Target, GTP cyclohydrolase 1 type 2 homolog from Bacteroidales (possibly one domain of it): MKIKQIVSALERFAPLPLQDGFDNAGLQIGLTEAEATGALLCLDVTEAVLDEAIALGYNLVISHHPLIFKGYKSITGKDYVERCILKAIKNDIVIYSAHTNLDNAYGGVNYKIAEKIGLKNLQVLEPKENSLQDDLTQAGAGMVGELDEPETELEFLKRIKKTFEVGCVRHNRLTGREIQKVSLCGGAGAFLLPQAIRAGADVFITGEIKYHDYFGHEGDILMAEIGHYESEQYTKEIFYSIIRDLFPNFALQSSKINTNPIKYL

Starting nanobody (VHH), numbered sequentially like the target: EVQLQESGGGLVQAGGSLRLSCAASGSTSGFFRSGWYRQAPGKQREVVAVIGLFDFKNYVDSVKGRFTISRDNAKNTVYLQMNSLKPEDTAVYYCNVIFFLGEHDSEWGKGTLVTVSS

The predicted pose of the binder on its target:
Amino acid sequence: MKIKQIVSALERFAPLPLQDGFDNAGLQIGLTEAEATGALLCLDVTEAVLDEAIALGYNLVISHHPLIFKGYKSITGKDYVERCILKAIKNDIVIYSAHTNLDNAYGGVNYKIAEKIGLKNLQVLEPKENSLQDDLTQAGAGMVGELDEPETELEFLKRIKKTFEVGCVRHNRLTGREIQKVSLCGGAGAFLLPQAIRAGADVFITGEIKYHDYFGHEGDILMAEIGHYESEQYTKEIFYSIIRDLFPNFALQSSKINTNPIKYL
Amino acid sequence: EVQLQESGGGLVQAGGSLRLSCAASGSTSGFFRSGWYRQAPGKQREVVAVIGLFDFKNYVDSVKGRFTISRDNAKNTVYLQMNSLKPEDTAVYYCNVIFFLGEHDSEWGKGTLVTVSS
Repeated sequence: MKIKQIVSALERFAPLPLQDGFDNAGLQIGLTEAEATGALLCLDVTEAVLDEAIALGYNLVISHHPLIFKGYKSITGKDYVERCILKAIKNDIVIYSAHTNLDNAYGGVNYKIAEKIGLKNLQVLEPKENSLQDDLTQAGAGMVGELDEPETELEFLKRIKKTFEVGCVRHNRLTGREIQKVSLCGGAGAFLLPQAIRAGADVFITGEIKYHDYFGHEGDILMAEIGHYESEQYTKEIFYSIIRDLFPNFALQSSKINTNPIKYL
Repeated sequence: EVQLQESGGGLVQAGGSLRLSCAASGSTSGFFRSGWYRQAPGKQREVVAVIGLFDFKNYVDSVKGRFTISRDNAKNTVYLQMNSLKPEDTAVYYCNVIFFLGEHDSEWGKGTLVTVSS
């Protein structure tokens, strides 16, 4: 089986045109005409993840975050990206990333986050045009949905902390209302706060919220920052499910390495 | 090539129930999304319910709480359980499937008529 068959399946699920304008999703390194020996799934490509792929004999690494975000004038091992590029090439490892196209895809990252929280009646916060031809199969940024039963704000935040294995939940002042309509965006999704407010959400959850983004919303909506890695950690389950379903005998593994660069004291 | 066949339509009194089935045959690897659409006489086809890869279910507002979409992957079959039927639900119901792989992005069934009498 060729690597390009796996890449084509991922691109049908999360078409590259769905990515945000700043992004560099897609093939990062290598030639997709090569025969696939196995795929290792991760959030971020690191030297340790590449060493894991080498030890497994796998020649495909699929990440959520692109390894290469900017152009390089030389590749001489000066930073971790250049060292990963050299290691991948020297070991014939193809690197592919599904990034904001996967965030925006129907059934993508934000749908997975909503599933982990237990939301129903899902709608994206900011629709994008896609090849699907109906209002119920939405691609776009963010997500809003409803819990079956309302929860207190503290009950909800503690449950999210546990569900996403969050070291520290940062949040604004509690509103004093129960949580039932939940809005979210994995990763750095604070730009969707206006859409979450317009949707009438009780809470907005994302991976990163800047200090000044909290200002002016007291009493209007609960805002919670749960960590970039933590919010997206289940993205590997999307890759795993697509590839396992289509290629049931293919060698496939989620990386056992925790690549979260952030620690809590 | 995938072929879709709907069944389970018919005549039913208001307040009644029907269960539609959509069976897929042929090469059936990788259903990304399955859905039910309907077209009443003189109206545009509208989406009724969808079920995604991870069983995400969405419904048009007019059927929420009355209709349930479900899937049996072992049988390559999608179902629409239609309860508390109203005359407004009268339409030809179509199954649609979107694939990960294959020559086509999607396939449609031929339709099954549902008539709800007062």

All structures were computed rather than measured, as was every judgment of whether a change strengthened, weakened or preserved binding.

## Design 1: F32L

The F32L variant's affinity was estimated to be higher than that of the starting nanobody. In CDR1, phenylalanine had lain against the target's F13, Y106 and L132. Leucine kept F13, gave up the other two and reached R12. In CDR2, the binder's F54 gained contact with target F13, and its F56 gained a backbone hydrogen bond to target Y106. The smaller side chain may have let these neighbors settle more closely. This design became the parent sequence.

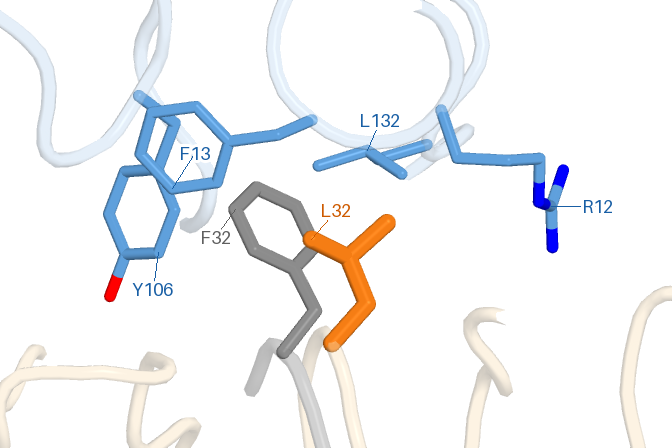
F32L with target residues R12, F13, Y106 and L132 in blue, the old side chain in gray and the new one in orange. Dashes in these pictures mark polar contacts in a single prediction; the text goes by what most predictions agree on, which may be fewer bonds.

## Design 2: G52F

With G52F, modelled binding dropped. This CDR2 glycine had only grazed target Y106, whereas phenylalanine met F13, Y106 and G107. However, the binder's F56 lost its backbone hydrogen bond to Y106, and framework residue V47 lost contact with target D134. In this setting, making room for the ring may have cost more than it returned, and the substitution was not kept.

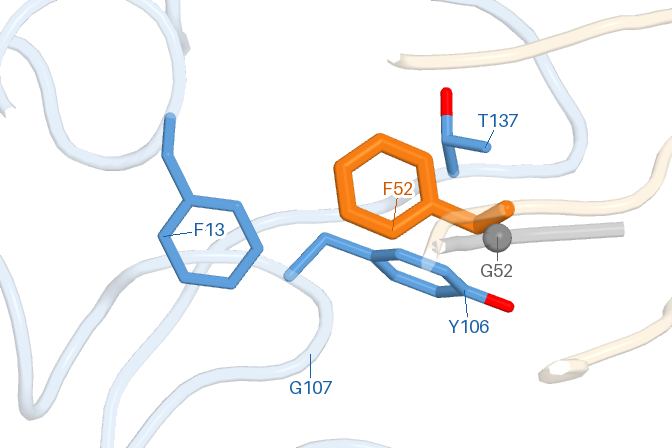
G52F beside target residues F13, Y106, G107 and T137.

## Design 3: R33N+I98K+F100Y

R33N+I98K+F100Y was predicted to weaken binding. Asparagine in CDR1 gave up arginine's salt bridge to target D134. In CDR3, lysine traded isoleucine's nonpolar contact with target L132 for a hydrogen bond to the backbone of R12. Tyrosine at 100 hydrogen-bonded to target D245 and, through its backbone, to R12, but left A9 and F13. The new polar bonds perhaps failed to repay the lost contacts, although no single substitution could be blamed. The parent sequence stayed.

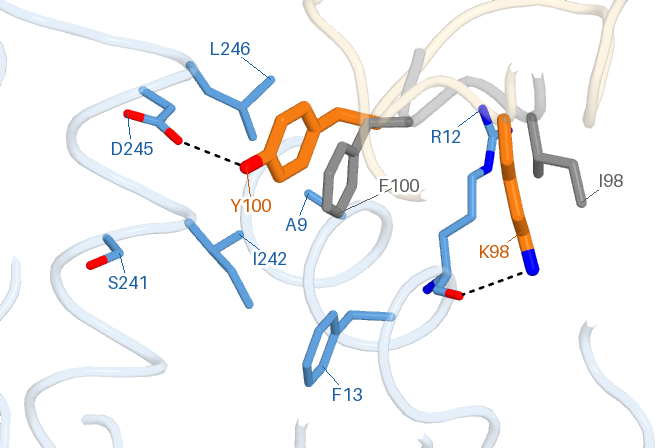
F100Y and I98K among target residues A9, R12, F13, S241, I242, D245 and L246.

## Design 4: R33Q+F56W+F100L

R33Q+F56W+F100L probably improved binding, according to the model. Glutamine also gave up the salt bridge to target D134, so that bridge appeared dispensable. Tryptophan at 56 retained the backbone hydrogen bond and the contacts with target Y111, E115 and L122, while exchanging G107 for Y106. Its broad ring plausibly suited this tyrosine-lined surface.

Leucine at 100 held target A9, F13 and L246 but released I242, which the binder's F54 picked up. Framework-side neighbor N58 also gained a hydrogen bond to the backbone of target L136. The credit could not be divided, and all three substitutions entered the parent sequence.

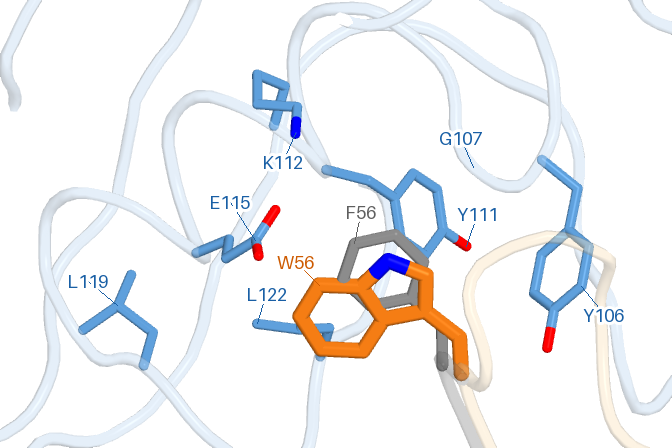
F56W with target residues Y106, G107, Y111, K112, E115, L119 and L122.

## Design 5: F54L+N58S+L100F

In the computational screen, F54L+N58S+L100F was predicted to weaken binding greatly. Leucine at 54 still touched target F13, I238 and S241 but missed I242. Serine at 58 preserved asparagine's hydrogen bonds to the target. Phenylalanine at 100 exchanged target F13 for R12, and the binder's L101 lost target F247. Looser hydrophobic packing was a possible cause, though these shifts did not clearly explain so large a drop. None of the substitutions was retained.

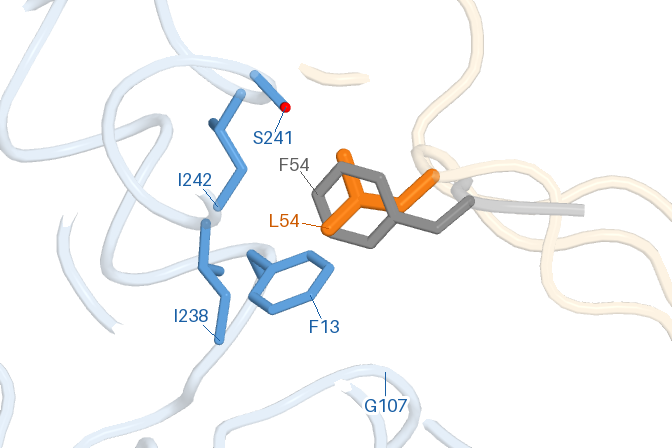
F54L near target residues F13, G107, I238, S241 and I242.

## Design 6: F54L

For F54L alone, estimated affinity was lower than that of the parent sequence. Phenylalanine had spanned target F13, I238, S241 and I242, a largely nonpolar helical surface, and leucine again fell short of I242. Hydrophobicity was evidently not enough, and the reach of the ring seemed to matter. The milder drop suggested that the other substitutions had added to the loss in design 5. F54 stayed.

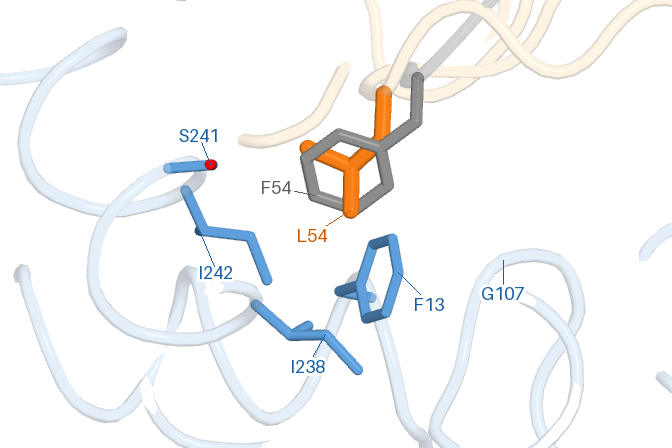
F54L and the surrounding target residues F13, G107, I238, S241 and I242.

## Design 7: W56S

With W56S, binding fell steeply, per the model. Serine kept the backbone hydrogen bond to target Y106 and still touched Y106 and Y111, but could not reach E115 or L122. Because the hydrogen bond survived, the loss pointed to the surface covered by the large side chain. The parent sequence kept its tryptophan.

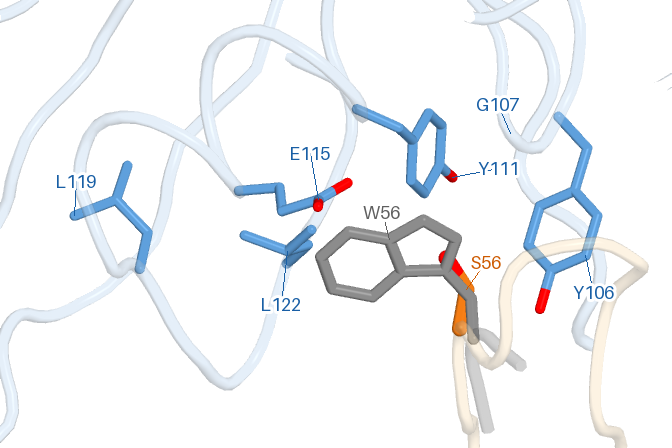
W56S with target residues Y106, G107, Y111, E115, L119 and L122.

## Design 8: L101P

When it came to L101P, predicted binding got much worse. This CDR3 leucine had rested against target F247, while proline lay against S8, A9 and R12 instead. The binder's L53 also lost target I242, and its L100 lost target F13. Proline restricts the backbone, so it may have reshaped the loop as well as removing a hydrophobic anchor. It was not carried forward.

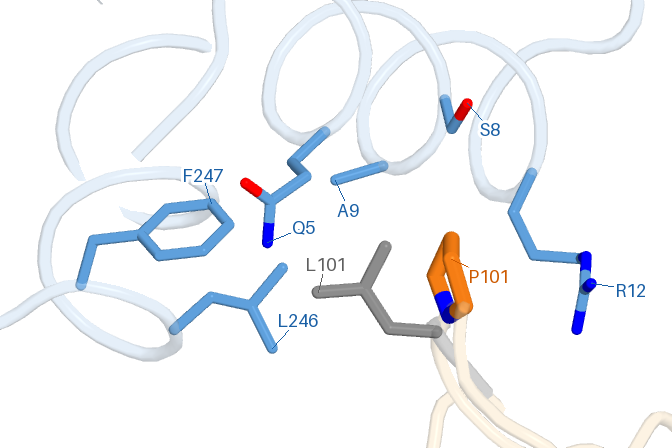
L101P among target residues Q5, S8, A9, R12, L246 and F247.

## Design 9: Q33R+F54L+H104R

Q33R+F54L+H104R probably made little difference to binding, by the computed estimate. Where glutamine had only brushed the target, arginine hydrogen-bonded to T137. Leucine at 54 retained only target F13, and CDR3 position 104 had no stable contact before or after. Since F54L alone had been unfavorable, one or both arginines may have offset it. The parent sequence was unchanged.

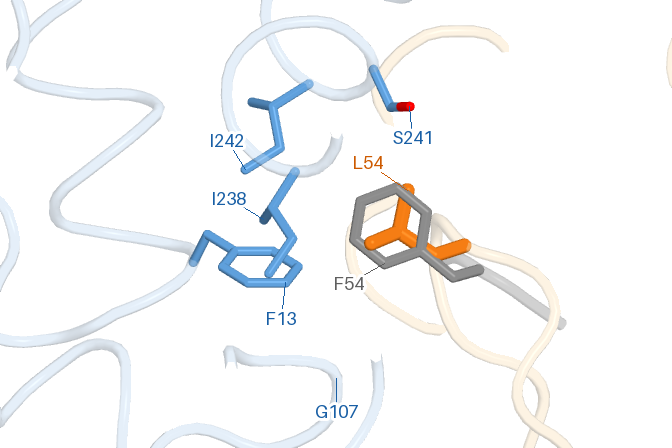
F54L shown with target residues F13, G107, I238, S241 and I242.

## Design 10: K57T

K57T was predicted to leave binding essentially unchanged. Lysine and threonine both just skimmed target Y106, and the binder's V50 lost contact with target L136 at no evident cost. This CDR2 side chain seemed to contribute little, despite sitting next to W56. Lysine was retained.

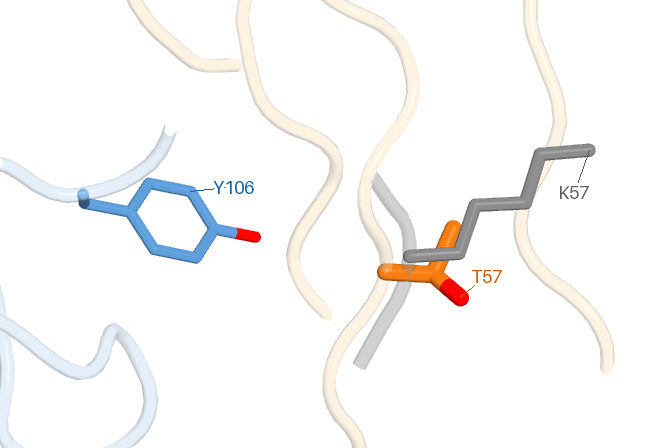
K57T beside target residue Y106.

## Design 11: F54L+W56Y+F99W

The estimated affinity of F54L+W56Y+F99W was below that of the parent sequence. Leucine at 54 lost target S241 and I242. Tyrosine at 56 formed hydrogen bonds to target E115 and the backbone of K112, but no longer reached L122. In CDR3, position 99 kept its backbone hydrogen bond to target R12 with either ring. F54L alone could have accounted for the decline, leaving the other two substitutions hard to judge. None was kept.

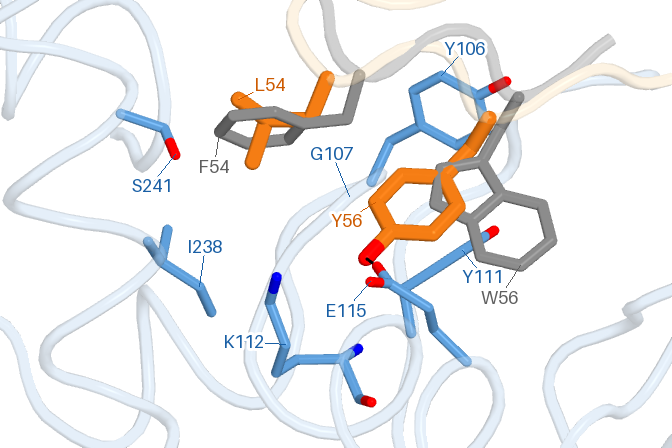
W56Y and F54L with target residues Y106, G107, Y111, K112, E115, I238 and S241.

## Design 12: G52F+G102P+S106P

With G52F+G102P+S106P, modelled binding rose. As in design 2, phenylalanine at 52 met target F13, Y106 and G107, where glycine had made almost no contact. In CDR3, proline at 102 gained contact with target R12, while binder position 106 still made no lasting contact. The binder's W56 and N58 lost their hydrogen bonds to target Y106, and its L100 lost target F13.

G52F had been unfavorable alone, so either the prolines or the substitutions inherited from design 4 may have changed the balance. The prolines might, for example, have stiffened CDR3 in a suitable shape. All three substitutions joined the parent sequence.

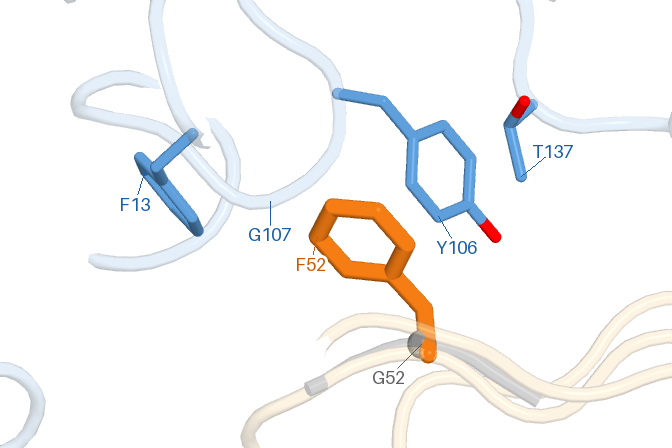
G52F with target residues F13, Y106, G107 and T137.

## Design 13: F54L+K57T+F99W

For F54L+K57T+F99W, predicted binding got far worse. Of phenylalanine's four target partners, leucine at 54 kept only S241. Positions 57 and 99 interacted as before, and the binder's L101 lost target Q5. The retreat at 54 was the likeliest contributor, although the combination did not isolate it. The parent sequence stood.

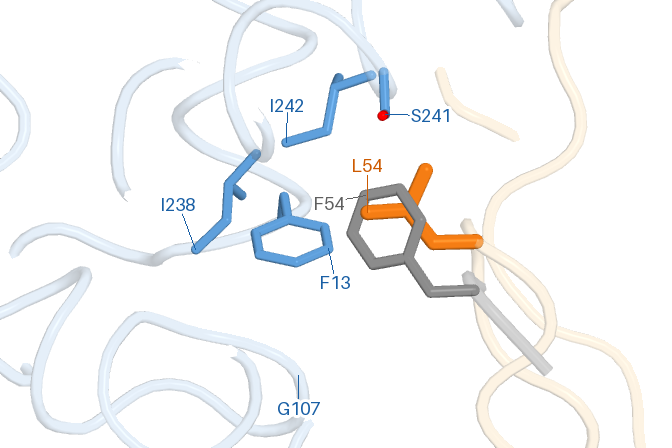
F54L alongside target residues F13, G107, I238, S241 and I242.

## Design 14: S34L

S34L probably left binding about where it was, according to the model. Neither residue at this CDR1 position touched the target consistently. Small shifts elsewhere ran both ways: the binder's F52 traded target G107 for T137, for instance, and its L32 lost target R12. The substitution was not adopted.

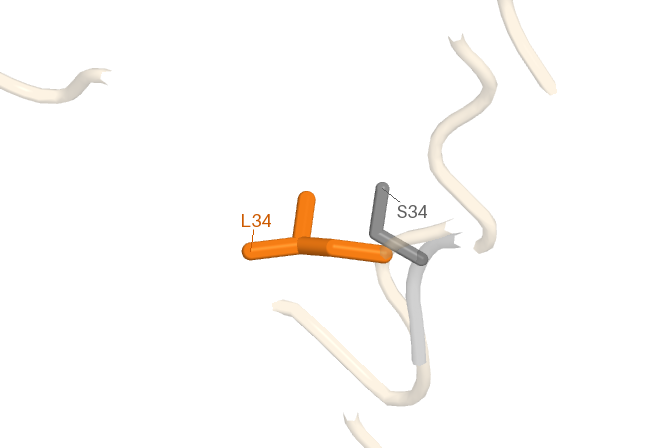
S34L, with no target residue close enough to be drawn.

## The final design

Design 12 was the best overall, carrying F32L+R33Q+G52F+F56W+F100L+G102P+S106P. Its predicted binding was far stronger than that of the starting nanobody, and its interface was modelled with confidence.

Final sequence: EVQLQESGGGLVQAGGSLRLSCAASGSTSGFLQSGWYRQAPGKQREVVAVIFLFDWKNYVDSVKGRFTISRDNAKNTVYLQMNSLKPEDTAVYYCNVIFLLPEHDPEWGKGTLVTVSS

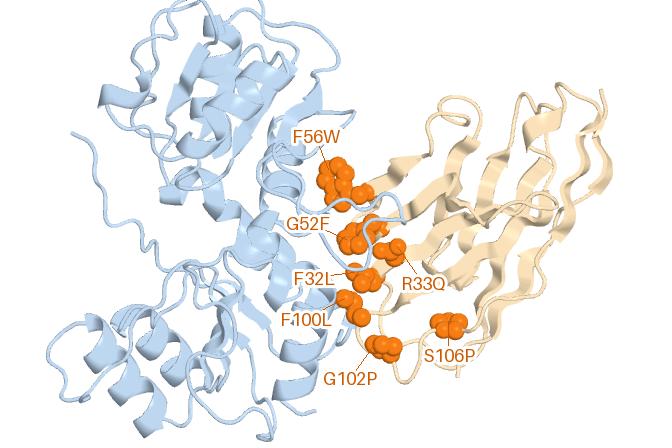
The whole final complex, with the target in pale blue, the binder in pale orange and side chains that differ from the start as orange spheres.

## What this target wants

The predictions favored large aromatic side chains in CDR2: phenylalanine at binder position 54, spanning target F13, I238, S241 and I242, and tryptophan at 56, covering Y106, Y111, E115 and L122. Phenylalanine at 52 appeared in a winning design only in combination with other changes.

They also favored leucine at binder position 32, against target R12 and F13, and at 101, reaching L246 and F247. In the final model, the binder's L100 added nonpolar contact with target A9 and L246. Target R12 was held by the binder's F99 backbone, P102 and a salt bridge from D105, while target L136 met the binder's V47, V50 and N58. Binder positions 34 and 57 tolerated the substitutions tried.

The predictions argued against shrinking position 54 or 56, placing proline at 101, and counting on extra hydrogen bonds to make up for lost hydrophobic contact.